# Minibinder variants against a Sneathiella STAS/SEC14 domain protein

A leucine on a surface helix sits at the heart of this site on the STAS/SEC14 domain-containing protein from Sneathiella, in a largely nonpolar patch with charged edges.

Target sequence: MKWRNVASGSFDNLHYETKESGGELLHVVTPGGLLDRDDRAPVYEETLNLNKTENYFCILDNRTGRESLLSISDMSHFGDLLVSKGIKRFYYAVVTSDPAYDNMIKLIKAIALTKDIEMEAIATPDYDEAEEFVLAHMRNFVKQA

The starting design is a 67-residue, two-helix minibinder: MSEADREAPRRIRKSLDDLFEMKAEIERTNVADLTPPDRHFRDLHLWRAPELVAKLEAKLAELAARS

Predicted complex (target, then binder):
Amino acid sequence: MKWRNVASGSFDNLHYETKESGGELLHVVTPGGLLDRDDRAPVYEETLNLNKTENYFCILDNRTGRESLLSISDMSHFGDLLVSKGIKRFYYAVVTSDPAYDNMIKLIKAIALTKDIEMEAIATPDYDEAEEFVLAHMRNFVKQA
Amino acid sequence: MSEADREAPRRIRKSLDDLFEMKAEIERTNVADLTPPDRHFRDLHLWRAPELVAKLEAKLAELAARS
Repeated sequence: MKWRNVASGSFDNLHYETKESGGELLHVVTPGGLLDRDDRAPVYEETLNLNKTENYFCILDNRTGRESLLSISDMSHFGDLLVSKGIKRFYYAVVTSDPAYDNMIKLIKAIALTKDIEMEAIATPDYDEAEEFVLAHMRNFVKQA
Repeated sequence: MSEADREAPRRIRKSLDDLFEMKAEIERTNVADLTPPDRHFRDLHLWRAPELVAKLEAKLAELAARS
């Protein structure tokens, strides 16, 4: 895939970089601190404002092992934000060695289903595996452009 | 009926199965043996899982009524 850098930004605890291929955006988020609701919200808002399709592709690069204390209510809030911006498909990879993310992903996917968002997600300690997971889904939409 | 509408019941049933399996695993495990992230998950979120299950079951019933 051929990439073009679109935007980047930093907030108190999170940095994001957004790049484009074939009309779709990939957001790569790197934490510098806590990953709670208030830390994530500005990144979701800014990246969703950039987004022009119904697809949201995101990698959370949490190789530094930052803790996340999201409640189900917090996850539901982000699902509502995605719906408000017209997202129907969410493809997500977390780069982490923390096994608790397997259960977190099951919860996030369940919440997405209550909001009619199709979600595919993984957690893996290997950045290249996380990237390929998201790109494999992204190629299905880029090829049609 | 779209492909997403045909797949939605299957995805919801899978998600319900995952939630029930996760709850059973946590209930079988001595809380002292849970990792800190899993203990946090149990303490903060397990109370909300019945609400999430109810929403998914309602969605499943809604889809069944359309078919």

All structures and binding outcomes here are computational predictions, not measured in any experiment.

The target's central leucine, Leu107, initially meets binder Met22 on helix 1 and Phe41 on helix 2. Binder His45 and Arg48 lie against target Ile72, while Leu19, Leu52 and Leu56 cover the target's Ala110, Ile111, Leu113 and Thr114. At the edge, binder Arg11 forms salt bridges with target Glu118 and Glu120, as binder Lys59 does with Asp116.

Each variant mutates the baseline, meaning the best binder design so far, and is compared with it.

## 1. S15L/D38Y/L56W

S15L/D38Y/L56W scores below the starting design. Originally, Ser15 rests against target Ala110, Asp38 grazes Ala100 and Asn103, and Leu56 covers Leu113 and Thr114. With all three enlarged, the model cannot place the binder reliably. Crowding is plausible, but no single mutation can be blamed.

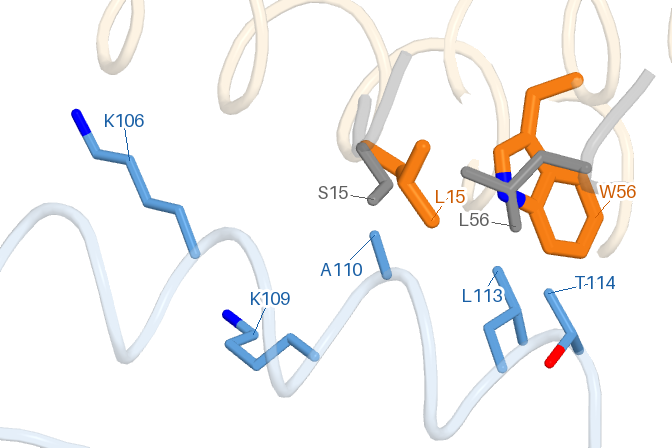
L56W and S15L near target Ala110, Leu113 and Thr114, with old side chains in gray, new ones in orange and target residues in blue. Dashes in these pictures mark polar contacts in a single prediction; the text goes by what most predictions agree on, which may be fewer bonds.

## 2. L52R

L52R makes the design less likely to bind, by the model. Leu52 on helix 2 sits against target Ala110 and Ile111, and the variant's placement is uncertain. This nonpolar surface probably offers little to offset burying arginine's charge.

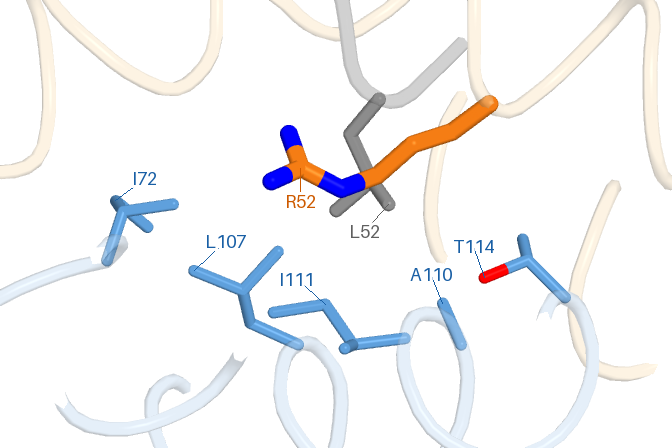
L52R with target Leu107, Ala110, Ile111 and Thr114.

## 3. D18P

D18P is a predicted loss. Asp18 lies alongside target Lys106, and with proline there the model finds no dependable binding arrangement. Proline removes a complementary charge and cannot donate a backbone hydrogen bond, so it may also distort helix 1.

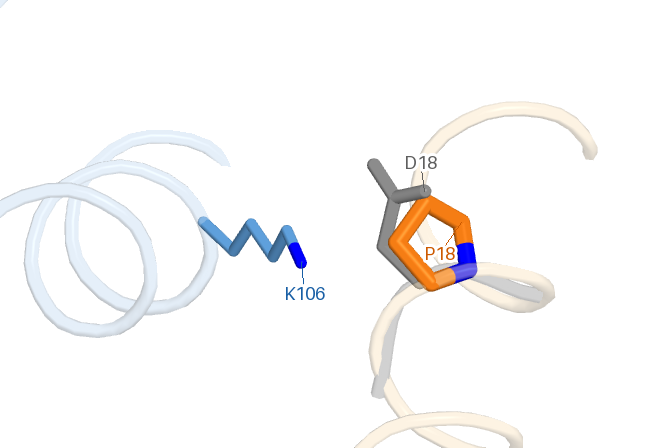
D18P beside target Lys106.

## 4. H40S

H40S scores about level with the baseline and is not kept. His40 on helix 2 only brushes target Leu69, and serine makes no lasting contact. In this design there seems to be little for a shorter side chain to lose.

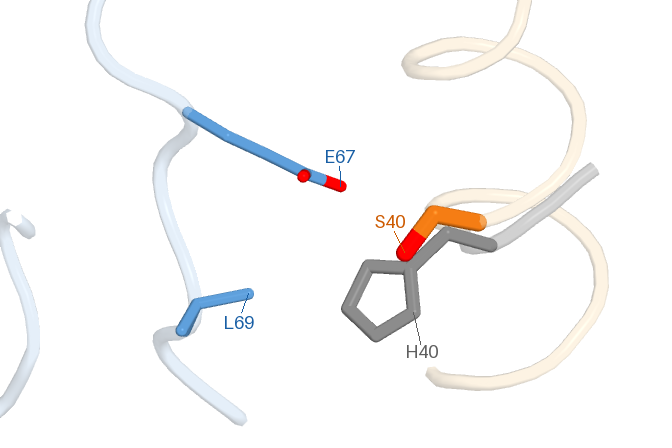
H40S near target Glu67 and Leu69.

## 5. P37M

P37M brings a predicted gain and becomes the baseline. Pro37 on helix 2 hardly reaches target Ala100, whereas methionine lies against Ala100, Tyr101 and the loop from Glu67 to Leu69. Binder His40 gains a hydrogen bond to the Leu69 backbone, and Leu44 replaces His45 against target Ile72.

The long, flexible side chain may seat the helix better, though removing proline could matter too. The gain comes despite binder Asp38 approaching the like charge of target Asp98, and Leu52 leaving target Ala110.

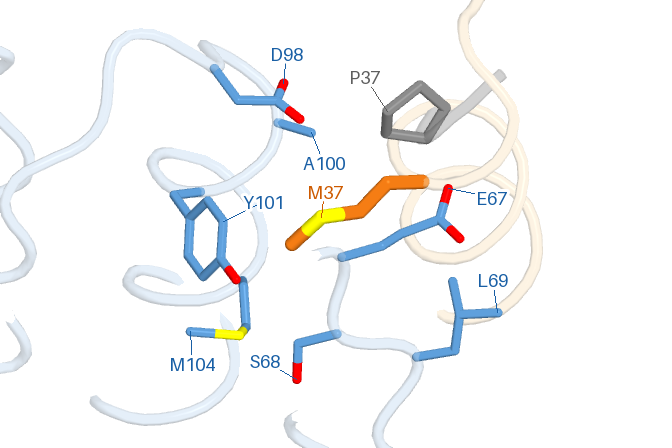
P37M among target Glu67, Ser68, Leu69, Ala100 and Tyr101.

## 6. S15M/F41L/L44A

With S15M/F41L/L44A, the design scores below the baseline. Met15 makes fuller contact than serine with target Lys109, Ala110 and Leu113. However, Leu41 gives up phenylalanine's contacts with target Met75 and Leu107, keeping Met104 and adding Asn103. Ala44 only skims target Ile72, where leucine covered Ser71 and Ile72. Lost nonpolar bulk on helix 2 may outweigh the added contact, but the effects are not separated.

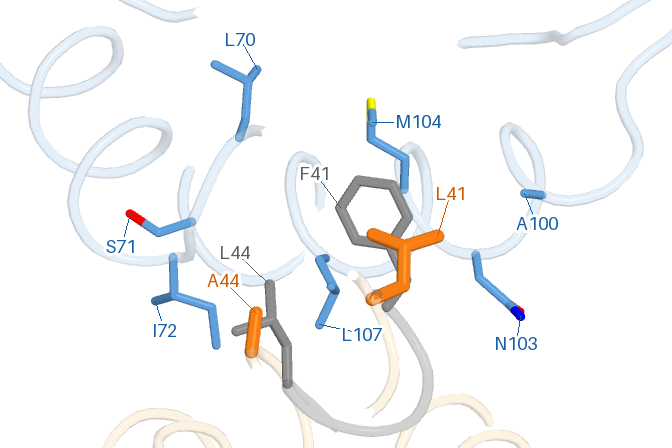
F41L and L44A facing target Ser71, Ile72, Met104 and Leu107.

## 7. I12T/M37S/D38E

I12T/M37S/D38E leaves the prediction essentially unchanged, so the baseline stays. Position 12 remains at the fringe of target Leu113. Ser37 trades methionine's broad packing for a hydrogen bond to target Asp98, while Glu38 keeps contact with Ala100 without aspartate's close approach to Asp98. Better polar interactions may compensate for the lost packing and the loss of binder His40's hydrogen bond.

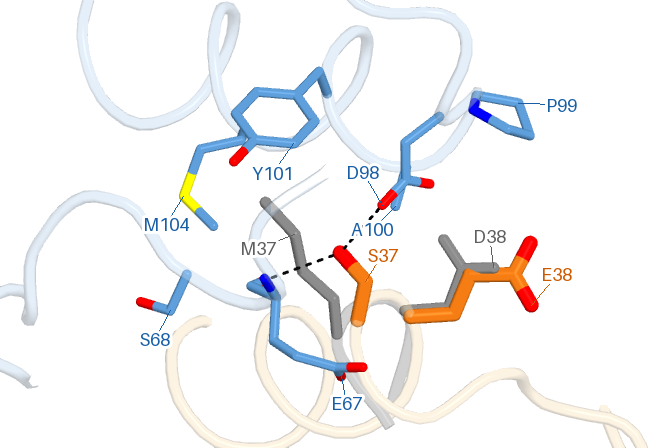
M37S and D38E near target Ser68, Asp98, Ala100 and Tyr101.

## 8. K59Y

The K59Y variant is less likely to bind, by the model. Lys59, late in helix 2, forms a salt bridge with target Asp116, and tyrosine substitutes a neutral hydrogen bond. The bulky ring may suit this edge poorly; this comparison alone does not show that the charge is needed.

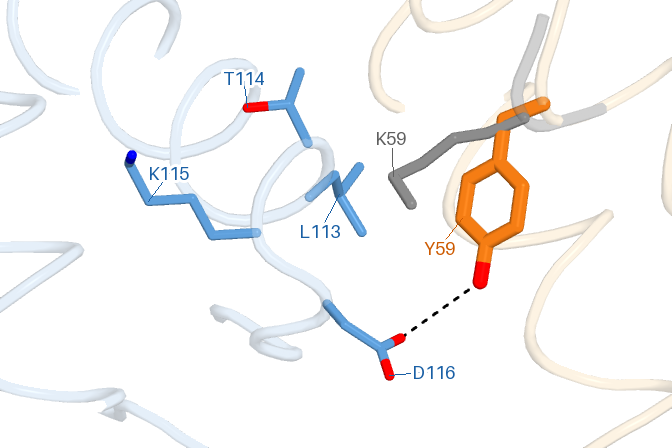
K59Y beside target Leu113, Thr114 and Asp116.

## 9. W47E

W47E scores far above the baseline and is carried forward with P37M. Neither tryptophan nor glutamate at this helix 2 position holds a steady contact with the target, so contacts do not explain the result. One possibility is that an exposed position suits a charged, helix-friendly residue better than a large aromatic one.

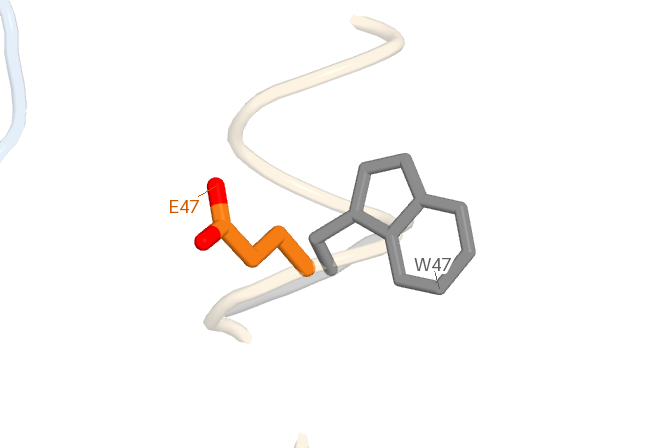
W47E on the binder, with no target residue close enough to draw.

## 10. H40V

H40V gives a predicted loss. In this baseline, His40 touches target Leu69 and hydrogen-bonds to the backbone of Leu69 and Leu70. Valine's side chain cannot make those bonds and meets target Met104 instead, while binder Met37 loses Leu69. The earlier H40S may have been harmless because histidine had not yet engaged the loop backbone.

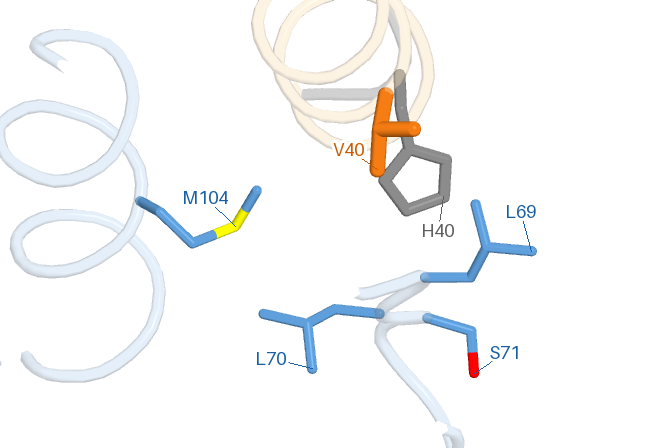
H40V with target Leu69, Leu70, Ser71 and Met104.

## 11. F41I

F41I makes no clear difference to the prediction and is set aside. Phe41 reaches target Met75, Met104 and Leu107, whereas isoleucine sits against Ala100, Asn103 and Met104. Binder Glu25 also gains a hydrogen bond to Asn103. The smaller hydrophobic residue appears to exchange one workable fit for another.

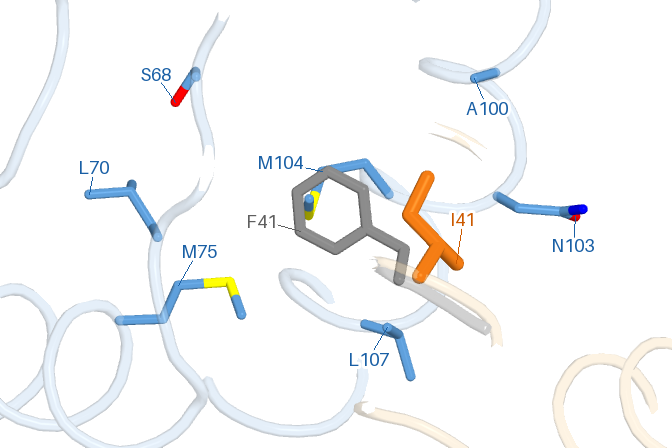
F41I among target Met75, Ala100, Asn103, Met104 and Leu107.

## 12. D38L/L56S/K59F

D38L/L56S/K59F produces a large predicted loss. Leu38 keeps contact with target Ala100 and adds Pro99. Ser56 and Phe59, however, let go of the target, where their predecessors together covered Ala110, Leu113 and Thr114 and paired with Asp116. Binder Arg11 also loses its salt bridge to Glu120. Release of this end of helix 2 is a likely cause, although the mutations are not tested individually.

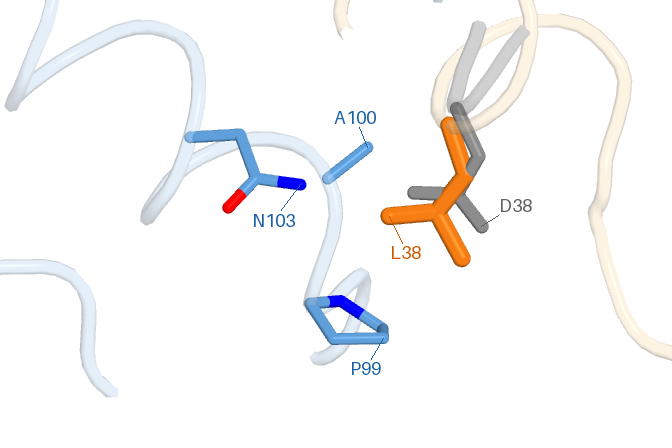
D38L near target Pro99, Ala100 and Asn103.

## 13. L56F

L56F scores on a par with the baseline, which keeps leucine. Both side chains cover target Ala110, Leu113 and Thr114, suggesting that this patch accepts either hydrophobic shape. Elsewhere, binder Glu21 pairs with target Lys106 and Glu25 bonds to Asn103, while binder Leu19, Leu44 and Lys59 each lose some packing.

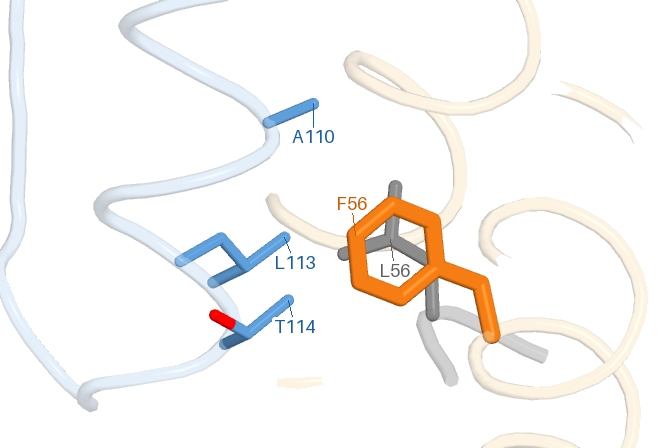
L56F against target Ala110, Leu113 and Thr114.

## 14. R48M

R48M leaves the design far less likely to bind, by the model. Arginine and methionine both lie against target Ile72 from the middle of helix 2, and binder His45 replaces Leu44 against target Leu107. That suggests a small change in seating, but the contacts do not account for so large a loss.

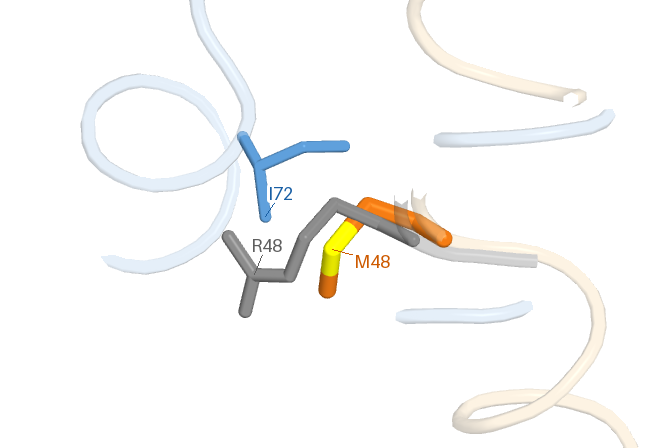
R48M beside target Ile72.

## 15. E27R/F41T/L44S

E27R/F41T/L44S scores far below the baseline. Position 27 on helix 1 has no lasting target contact with either residue. Thr41 meets only target Asn103, giving up Met75, Met104 and Leu107, and Ser44 retains Ile72 but loses Ser71 and Leu107. Small polar side chains probably cover this hydrophobic centre poorly.

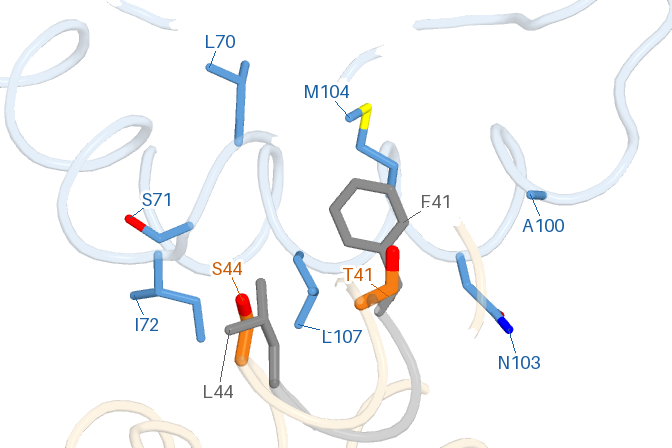
F41T and L44S facing target Ile72, Asn103, Met104 and Leu107.

## 16. L44S

L44S on its own is a large predicted loss. Leu44 spans target Ser71, Ile72 and Leu107, and serine replaces that packing with a hydrogen bond to the Ile72 backbone. The bond appears a poor substitute for buried nonpolar surface. This mutation could be enough to explain the previous variant, though that does not show its companions to be harmless.

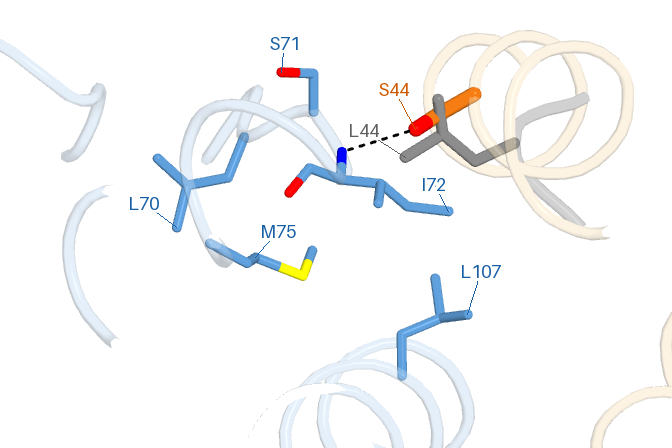
L44S with target Ser71, Ile72, Met75 and Leu107.

## 17. D38E/F41I/R48A

D38E/F41I/R48A is more likely to bind, by the model, and all three mutations join the baseline. Glu38 eases away from target Ala100, Ile41 settles against Ala100, Asn103 and Met104, and Ala48 keeps arginine's contact with Ile72. Binder Leu44 now also reaches target Met104, His45 meets Leu107, and Glu47 meets Ile72. In exchange, Met37 loses target Tyr101 and His40 loses its bond to Leu69.

Smaller side chains at 41 and 48 may let helix 2 sit more snugly. F41I alone is neutral, however, and the gain cannot be assigned to any one mutation.

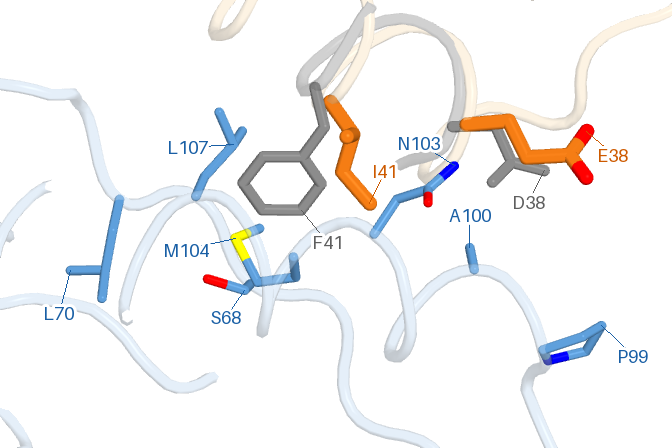
F41I and D38E near target Ala100, Asn103, Met104 and Leu107.

## 18. K59E

K59E scores about the same as the baseline and is not adopted. Lysine's contact with target Thr114 and its salt bridge to Asp116 give way to a like-charge approach to Asp116, while binder Met37 regains Tyr101. The salt bridge seems dispensable here, perhaps because water screens this edge, so lost charge alone is a doubtful explanation for K59Y.

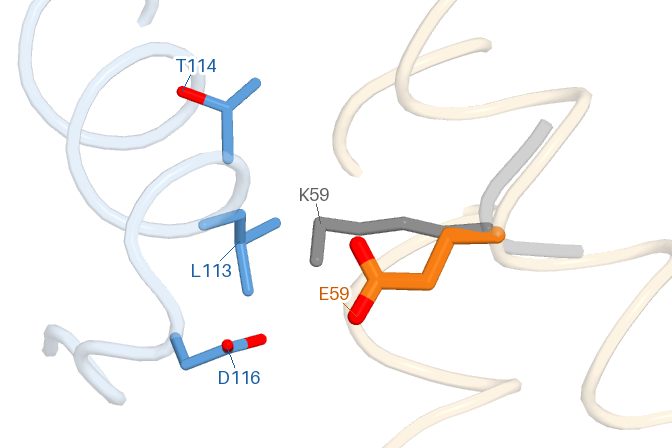
K59E beside target Leu113, Thr114 and Asp116.

## 19. E7S/P9T/P50D

E7S/P9T/P50D results in a predicted loss. Positions 7 and 9 on helix 1 and 50 on helix 2 make no persistent target contact before or after, yet the binder shifts. Its Ala48 and Leu52 move onto target Leu107, Met37 and Ile41 leave Ala100, and His40 loses its bond to the Leu70 backbone. Replacing the prolines may reshape the helices, though their role is not isolated.

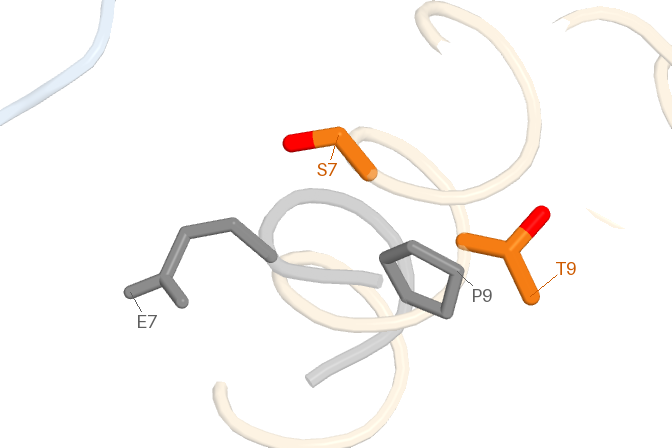
E7S and P9T on the binder, with no target residue near enough to show.

## The best design and what the target favors

The best design is variant 17, which carries P37M/D38E/F41I/W47E/R48A relative to the start. It scores far above the starting design, and its interface is predicted with confidence.

Final sequence: MSEADREAPRRIRKSLDDLFEMKAEIERTNVADLTPMERHIRDLHLEAAPELVAKLEAKLAELAARS

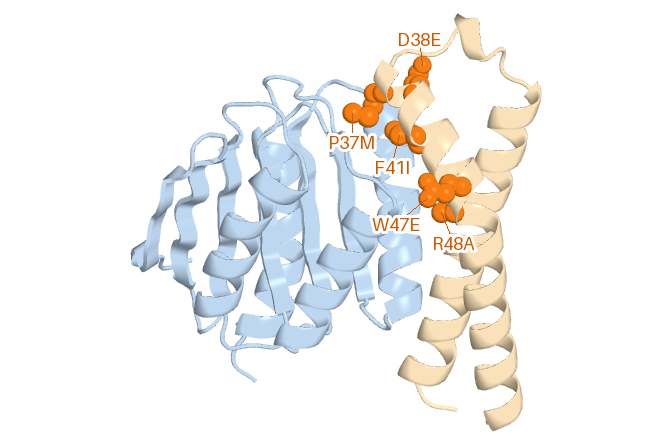
The whole final complex, with the target in pale blue, the binder in pale orange and side chains that differ from the start as orange spheres.

The predictions favor a hydrophobic face on helix 2 laid across target Ile72, Met104 and Leu107. Binder Leu44 is its clearest anchor, supported by isoleucine or phenylalanine at 41. Further along, they favor leucine at 52 against target Ala110 and Ile111, and leucine or phenylalanine at 56 against Leu113 and Thr114. Helix 1 adds nonpolar contacts from Ile12, Leu19 and Met22, with Asp18 beside target Lys106 and Arg11 paired with Glu120.

Near the target's Glu67 to Leu70 loop, methionine is preferred to proline at binder position 37, although serine holds level in one combination. Histidine is favored at 40 once it can bond to the loop backbone. Glutamate does far better than tryptophan at 47, and alanine suits 48 in the company of Glu38 and Ile41. Position 59 accepts either lysine or glutamate.

The predictions argue against serine at 44, arginine at 52, proline at 18, valine at 40, methionine at 48 and tyrosine at 59. They also call for care in stripping the contacts at 56 and 59 together, and in changing residues outside the interface, which can move predicted binding in either direction.